# Designing a minibinder against a SpoVG family protein

The target, a SpoVG family protein from unclassified Candidatus Omnitrophota: MRPDQSTTPLSISEVDIIPVKPRNGLIAFASCVVNGQLYLGNIAIHTRLDGSGYRLVFPVKVLPNGKEIQCVPPVTRQAGDRLLEAIVEKFEALIASAKRDEDVASTARQPGGSHGNGSASTP

The starting design, a helical minibinder of 91 residues: SFYMALDKAWDRFDEILDKLSGEDENAVWYTFNLILGKFLKGMDLKDLLKELERMLREKGVPEKTIKELIEIFEYLEEEREEEEAEEAANQ

Computed backbone of the complex, before any changes:
């Protein structure tokens, strides 16, 4: 039985996303800080078909002899869902920013040179 | 393709999970994600299914639910093997 006052929602912060070459839906890895106190890293982000959503695959440690040892995911669905929500929010924000940058750069390289300007902008 | 198979597996997992509550819901969620991570890293499916059965039986998860989860991983393994065979034939 779970007392209500003992169930504190996870606070997820410091979300960081590292894109990788896509493979079977794998598109990035994420890390974050839980409750300002625990670092979670090496969380794989998989995209669903047709951009219908995302899923997390939690880390597995490979030992030097090639065997894999247990790396536990969060122990409840609620914790897993909270992690997914926070990570997806950051990932989609980064994608939107990258798409704007790509559109600007692509437009500046067209023959005819109509809209857009070159790169060389600094943040 | 294996990407399509993984997508279908997550749909099926959601269907199974949505029928559960309480301890069964968390046990199935935790065990599925643990086993999936190991499966995607290439661990042997027979060993993983033995681990899945043990973990869920210890938690009292109904055998019907355990069987449904096993079928997801068997489907994924079949699709992975077909993709690997197709790649080998193209070399």
């Amino acid at each position: 039985m779970r007392p209500d006052q003992s169930t504190t929602p996870l606070s997820i912060s410091e979300v960081d996303i590292i894109p990788v070459k896509p493979r079977n839906g794998l598109i990035a890895f994420a890390s974050c800080v839980v409750n300002g106190q625990l670092y979670l890293g090496n969380i794989a982000i998989h995209t669903r078909l047709d951009g219908s959503g995302y899923r997390l695959v939690f880390p597995v440690k490979v030992l030097p002899n090639g065997k894999e040892i247990q790396c536990v995911p969060p122990v409840t669905r609620q914790a897993g869902d909270r992690l997914l929500e926070a990570i997806v929010e950051k990932f989609e924000a980064l994608i939107a920013s990258a798409k704007r940058d790509e559109d600007v750069a692509s437009t500046a390289r067209q023959p005819g040179g109509s809209h857009g300007n070159g790169s060389a902008s600094t943040p | 393709s294996f990407y399509m198979a993984l997508d279908k597996a997550w749909d099926r997992f959601d269907e199974i999970l949505d029928k559960l509550s309480g301890e069964d819901e968390n046990a199935v969620w935790y065990t599925f994600n643990l086993i999936l991570g190991k499966f995607l890293k290439g661990m042997d499916l027979k060993d993983l299914l033995k681990e899945l059965e043990r973990m869920l039986r210890e938690k009292g998860v109904p055998e019907k639910t355990i069987k449904e989860l096993i079928e997801i991983f068997e489907y994924l393994e079949e699709e992975r093997e077909e993709e690997e065979a197709e790649e080998a034939a193209n070399q």

The site spanned several strands and loops of the target and the start of a helix. Binder helix 1 lay against target N24, G25, H46 to L49 and R55, and reached R77. Binder helix 2 ran from the target segment around P73 to G80 toward V57 and V60.

All structures and outcomes here were computed, with no affinity measurement behind them. Each trial made one substitution in the template, meaning the best design up to that point.

## Helix 1 and the periphery

The first trial changed D to H at position 11, in helix 1, where the aspartate formed a salt bridge with target R48. This was predicted to weaken binding greatly, and no reliable bound arrangement emerged. Histidine is mostly uncharged at neutral pH and probably could not replace the acid as a partner for arginine.

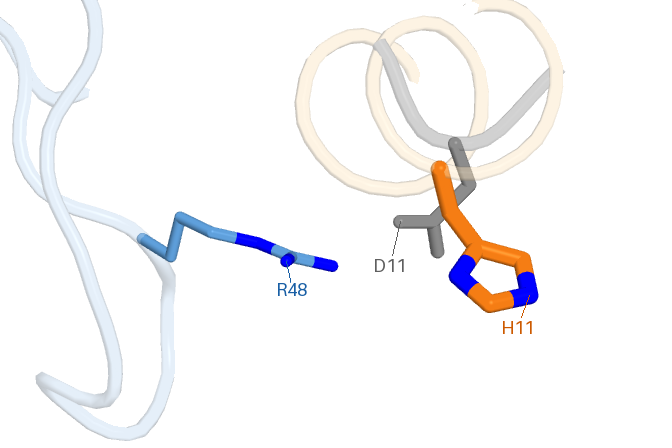
D to H at binder position 11 near target R48, with the old side chain in gray, the new one in orange and target residues in blue. Each close-up shows one of several predicted models, with close polar atoms joined by dashes; the text counts only contacts that most of the models share.

L to Y at position 6 replaced a helix 1 leucine that only grazed target N24 and H46. The substitution was predicted to be severely damaging, leaving the binder's placement uncertain. A lightly contacting position need not have spare room, and the larger ring may have crowded the interface or the binder's own helices.

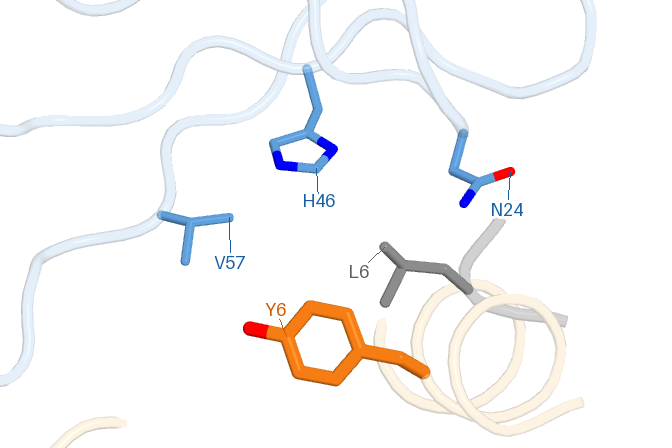
L to Y at position 6, with target N24, H46 and V57.

In helix 4, E to T at position 83 replaced a glutamate at the fringe of target N24. Predicted binding was essentially unchanged, and the template was kept. Threonine made no persistent target contact, suggesting that the original one mattered little.

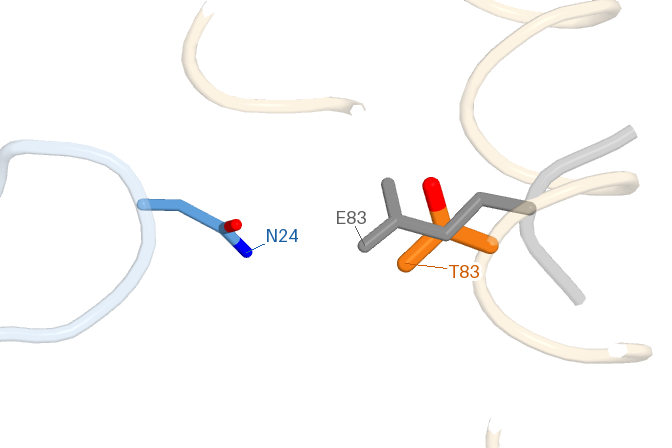
E to T at position 83, with target N24.

## The strand-facing end of helix 2

M to F at position 43 altered the loop after helix 2, where methionine rested against target E68. It was predicted to be tolerated, with no gain to carry forward. Phenylalanine found no stable partner, and binder L34 lost contact with target P73, so neither original contact appeared essential.

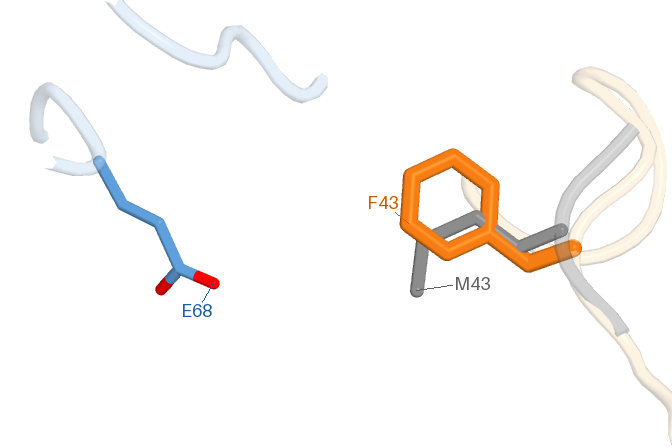
M to F at position 43, with target E68.

The next trial made L to V at position 40, where leucine lay against target V57. Binding was predicted to diminish. The shorter valine only brushed V57, suggesting that this hydrophobic contact needed leucine's reach.

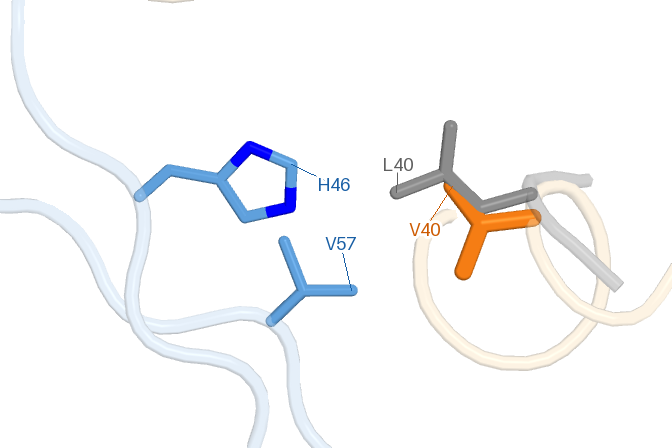
L to V at position 40, with target H46 and V57.

M to I at position 43 returned to the methionine beside target E68. Predicted binding stayed about level, and methionine was retained. Isoleucine touched both V62 and E68, while binder L34 again lost target P73. With three hydrophobic side chains performing alike, this loop position seemed permissive.

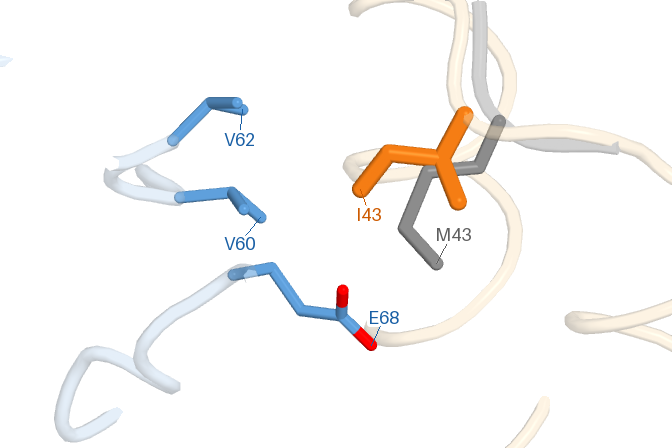
M to I at position 43, with target V60, V62 and E68.

G to K at position 37 introduced a long, charged side chain where glycine skimmed target V57, F58 and V60. A steep loss of binding was predicted, and the complex could not be modelled with confidence. The helix probably passed too close to this nonpolar surface to accommodate lysine.

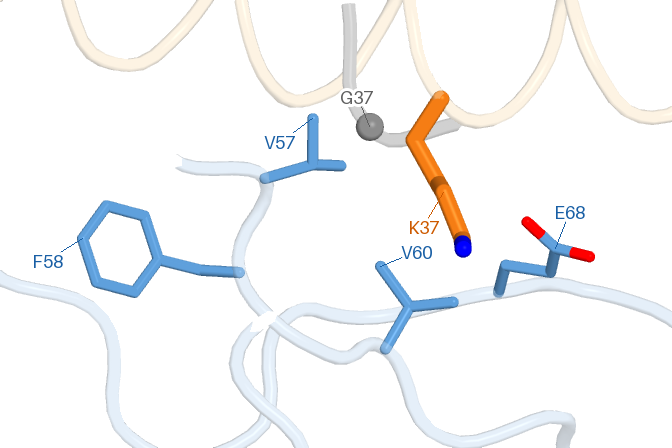
G to K at position 37, with target V57, F58, V60 and E68.

## The surface around target R77

W to Y at position 29 replaced a helix 2 tryptophan that contacted target F58, P74, T76, R77 and G80. The substitution was predicted to strengthen binding, and this design became the template. Tyrosine kept all these partners except F58. Its smaller ring may have fitted more comfortably while still offering a flat face to the proline and arginine.

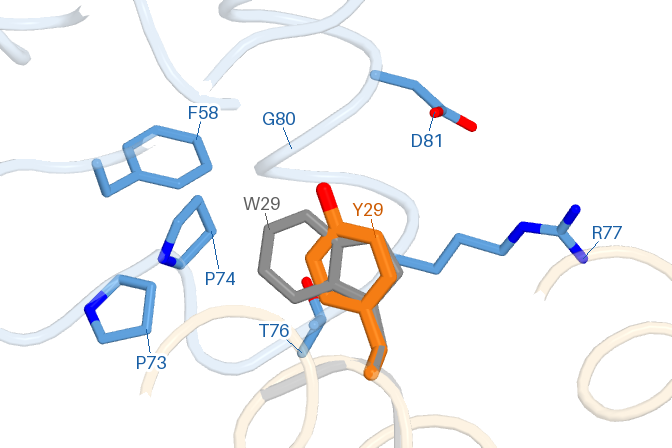
W to Y at position 29, with target F58, P73, P74, T76, R77, G80 and D81.

One turn earlier, E to R at position 25 reversed the charge of a glutamate that lay along target R77 and formed a salt bridge with it. This was predicted to diminish binding sharply. No dependable binding mode remained, plausibly because an attraction had become a repulsion between arginines.

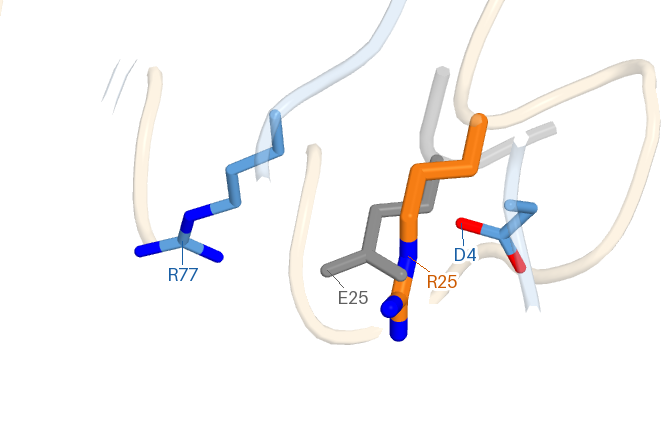
E to R at position 25, with target D4 and R77.

N to S at position 26 shortened an asparagine that touched target T76 and hydrogen-bonded to the backbone of R77. The change was predicted to be tolerated, and the template stood. Serine lacked the hydrogen bond and made only glancing contact with V75 and T76, so that bond was apparently dispensable.

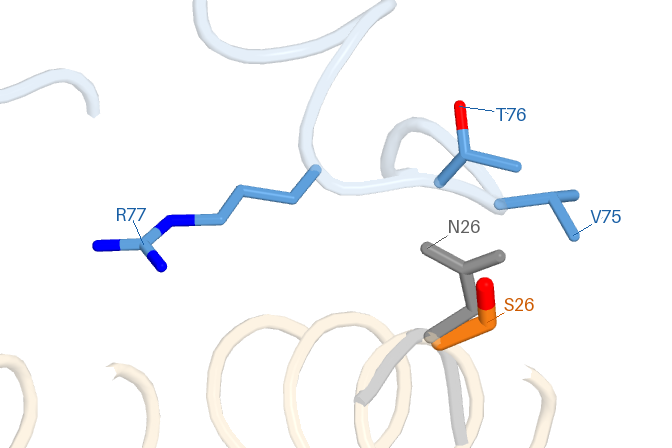
N to S at position 26, with target V75, T76 and R77.

E to Y at position 25 put a neutral ring in place of the glutamate paired with target R77. The prediction was for much weaker binding, with no trustworthy placement of the binder. Since tyrosine and arginine both fared badly, the likely common cause was loss of the salt bridge, though their bulk may have contributed.

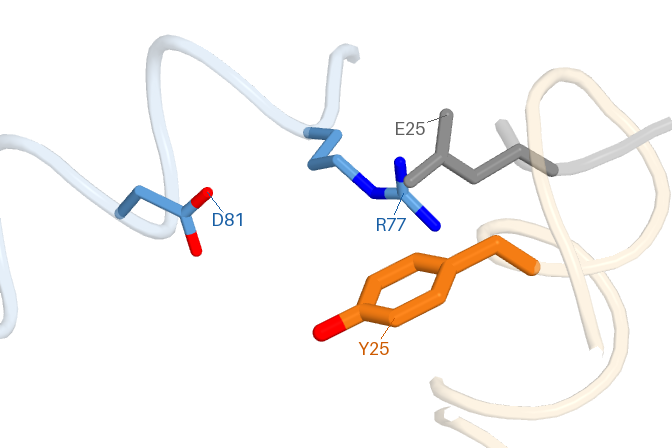
E to Y at position 25, with target R77 and D81.

Y to V at position 29 exchanged the ring that covered target P74, T76, R77 and G80 for a small branched side chain. It was predicted to weaken binding. Valine reached only R77, and binder N33 lost its contact with target P73. The surface seemed to need an aromatic ring's breadth, with tyrosine a better fit than tryptophan.

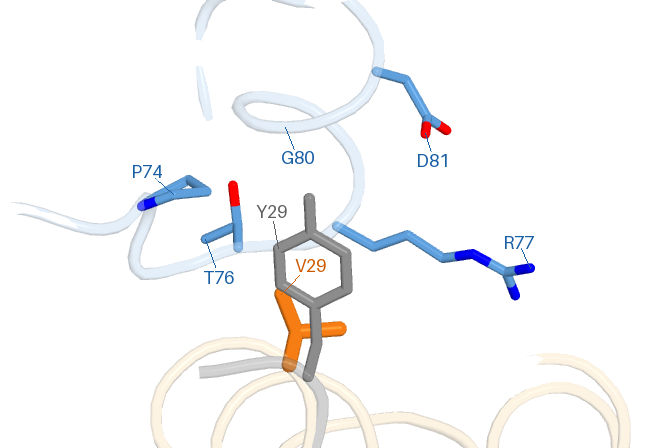
Y to V at position 29, with target P74, T76, R77, G80 and D81.

N to D at position 26 placed an acid of similar shape where asparagine met target T76 and the R77 backbone. This was predicted to boost binding, and D26 joined Y29 in the template. Both contacts persisted, so the contact pattern alone did not explain the gain. A charged carboxylate may have accepted the hydrogen bond more strongly, or benefited from the nearby positive charge.

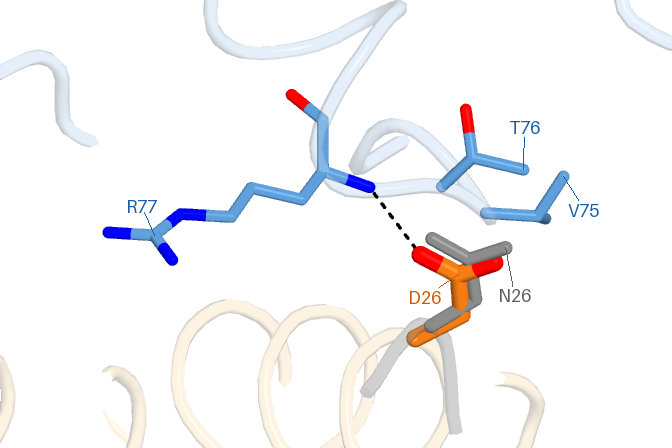
N to D at position 26, with target V75, T76 and R77.

## The surface around target V60

G to A at position 37 added a methyl group where glycine lightly touched target V57 and V60. Binding was predicted to weaken. Alanine grazed those residues and F58 without settling firmly against any of them. As with lysine, a side chain here probably hindered the close approach of helix 2.

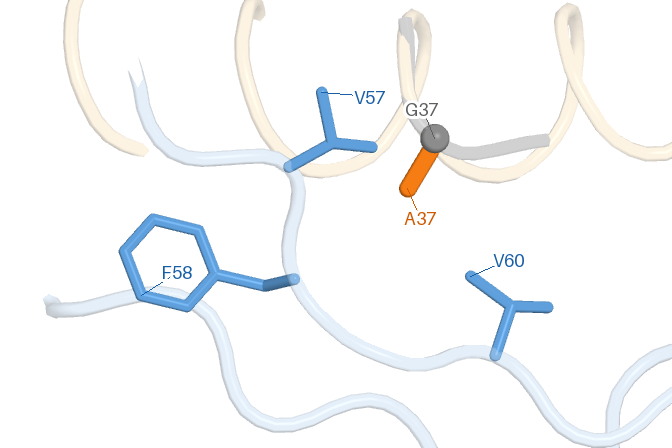
G to A at position 37, with target V57, F58 and V60.

A turn further along, K to A at position 41 trimmed a lysine that leaned on target V60. The substitution was predicted to be advantageous and entered the template. Alanine contacted target I69 instead. Removing a flexible, charged chain may have let the helix sit better against these nonpolar residues, and alanine also favors helical structure.

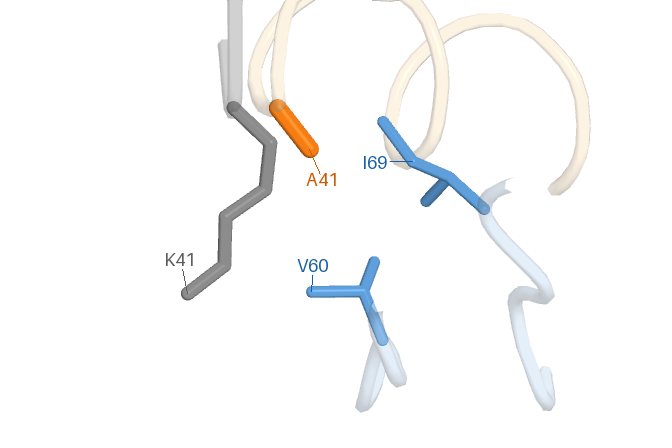
K to A at position 41, with target V60 and I69.

## The target loops and the central strand

Y to E at position 3 changed a helix 1 tyrosine that contacted target N24, G25, T47, R48 and L49 and hydrogen-bonded to the backbone of T47 and R48. It was predicted to be damaging. Glutamate still touched N24, G25 and L49, but its hydrogen bonding moved to the G25 backbone. Binder F2 lost target N24, and binder D7 lost its backbone-mediated hydrogen bonds with R48 and L49, although binder W10 gained target V57. The tyrosine had probably held this end of the helix in position.

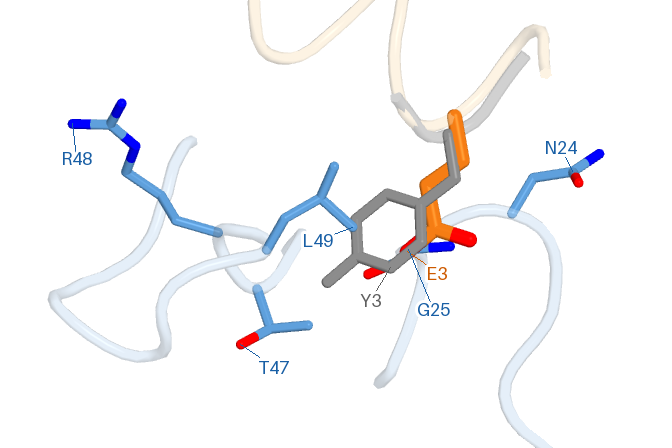
Y to E at position 3, with target N24, G25, T47, R48 and L49.

G to A at position 37 was then tried in the template containing A41, where glycine lay in slight contact with target V57, V60 and C71. This time it was predicted to diminish binding severely. Alanine added a marginal contact with F58, while binder A41 lost target I69. The methyl group may have propped the helix away from the target, undoing the fit gained at position 41.

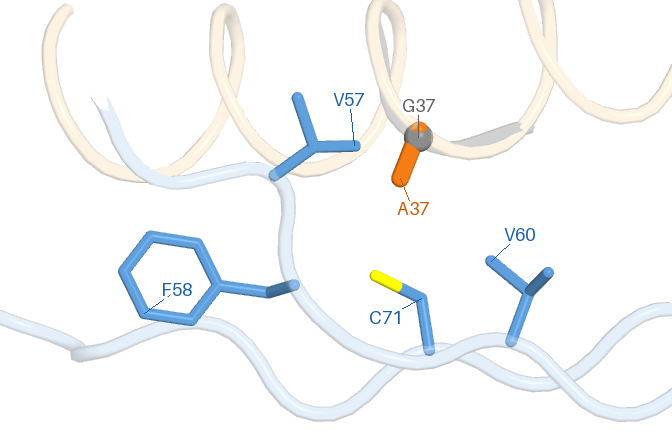
G to A at position 37 in the A41 template, with target V57, F58, V60 and C71.

## What the target wants from a binder

The best design combined W to Y at position 29, N to D at position 26 and K to A at position 41. It was predicted to bind far more strongly than the starting design, with a confidently modelled interface.

Its sequence: SFYMALDKAWDRFDEILDKLSGEDEDAVYYTFNLILGKFLAGMDLKDLLKELERMLREKGVPEKTIKELIEIFEYLEEEREEEEAEEAANQ

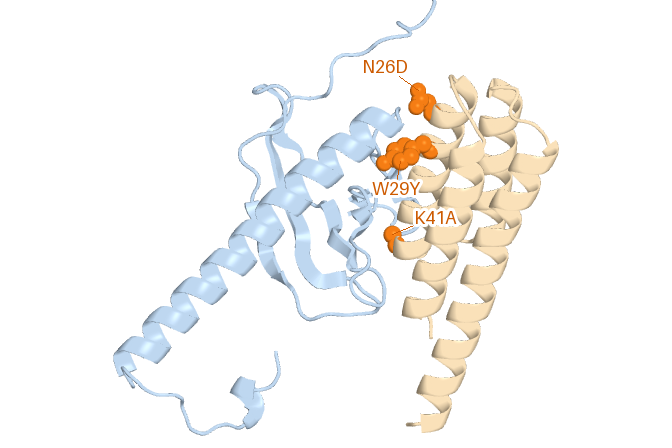
The final complex, with the target in pale blue, the binder in pale orange and side chains that differ from the start as orange spheres.

The predictions favor acids facing the target's arginines: binder D11 at R48, and binder E25 and D26 near R77. Binder D7, D14 and D18 also formed salt bridges, with R48, R55 and R77 respectively, but were never varied. Tyrosine is favored at binder position 3, against the loops around target N24 and R48, and at position 29, against target P74, T76, R77 and G80.

Along the target's nonpolar strands, the predictions favor a close fit, with glycine at binder position 37, leucine at 40 to reach V57, and alanine at 41 beside I69. Positions 43 and 83 appeared indifferent to the substitutions tried. The changes to avoid, on these predictions, are removing the acids at 11 or 25, adding a bulky ring at 6, losing the rings at 3 or 29, shortening L40, and adding even a methyl group at 37.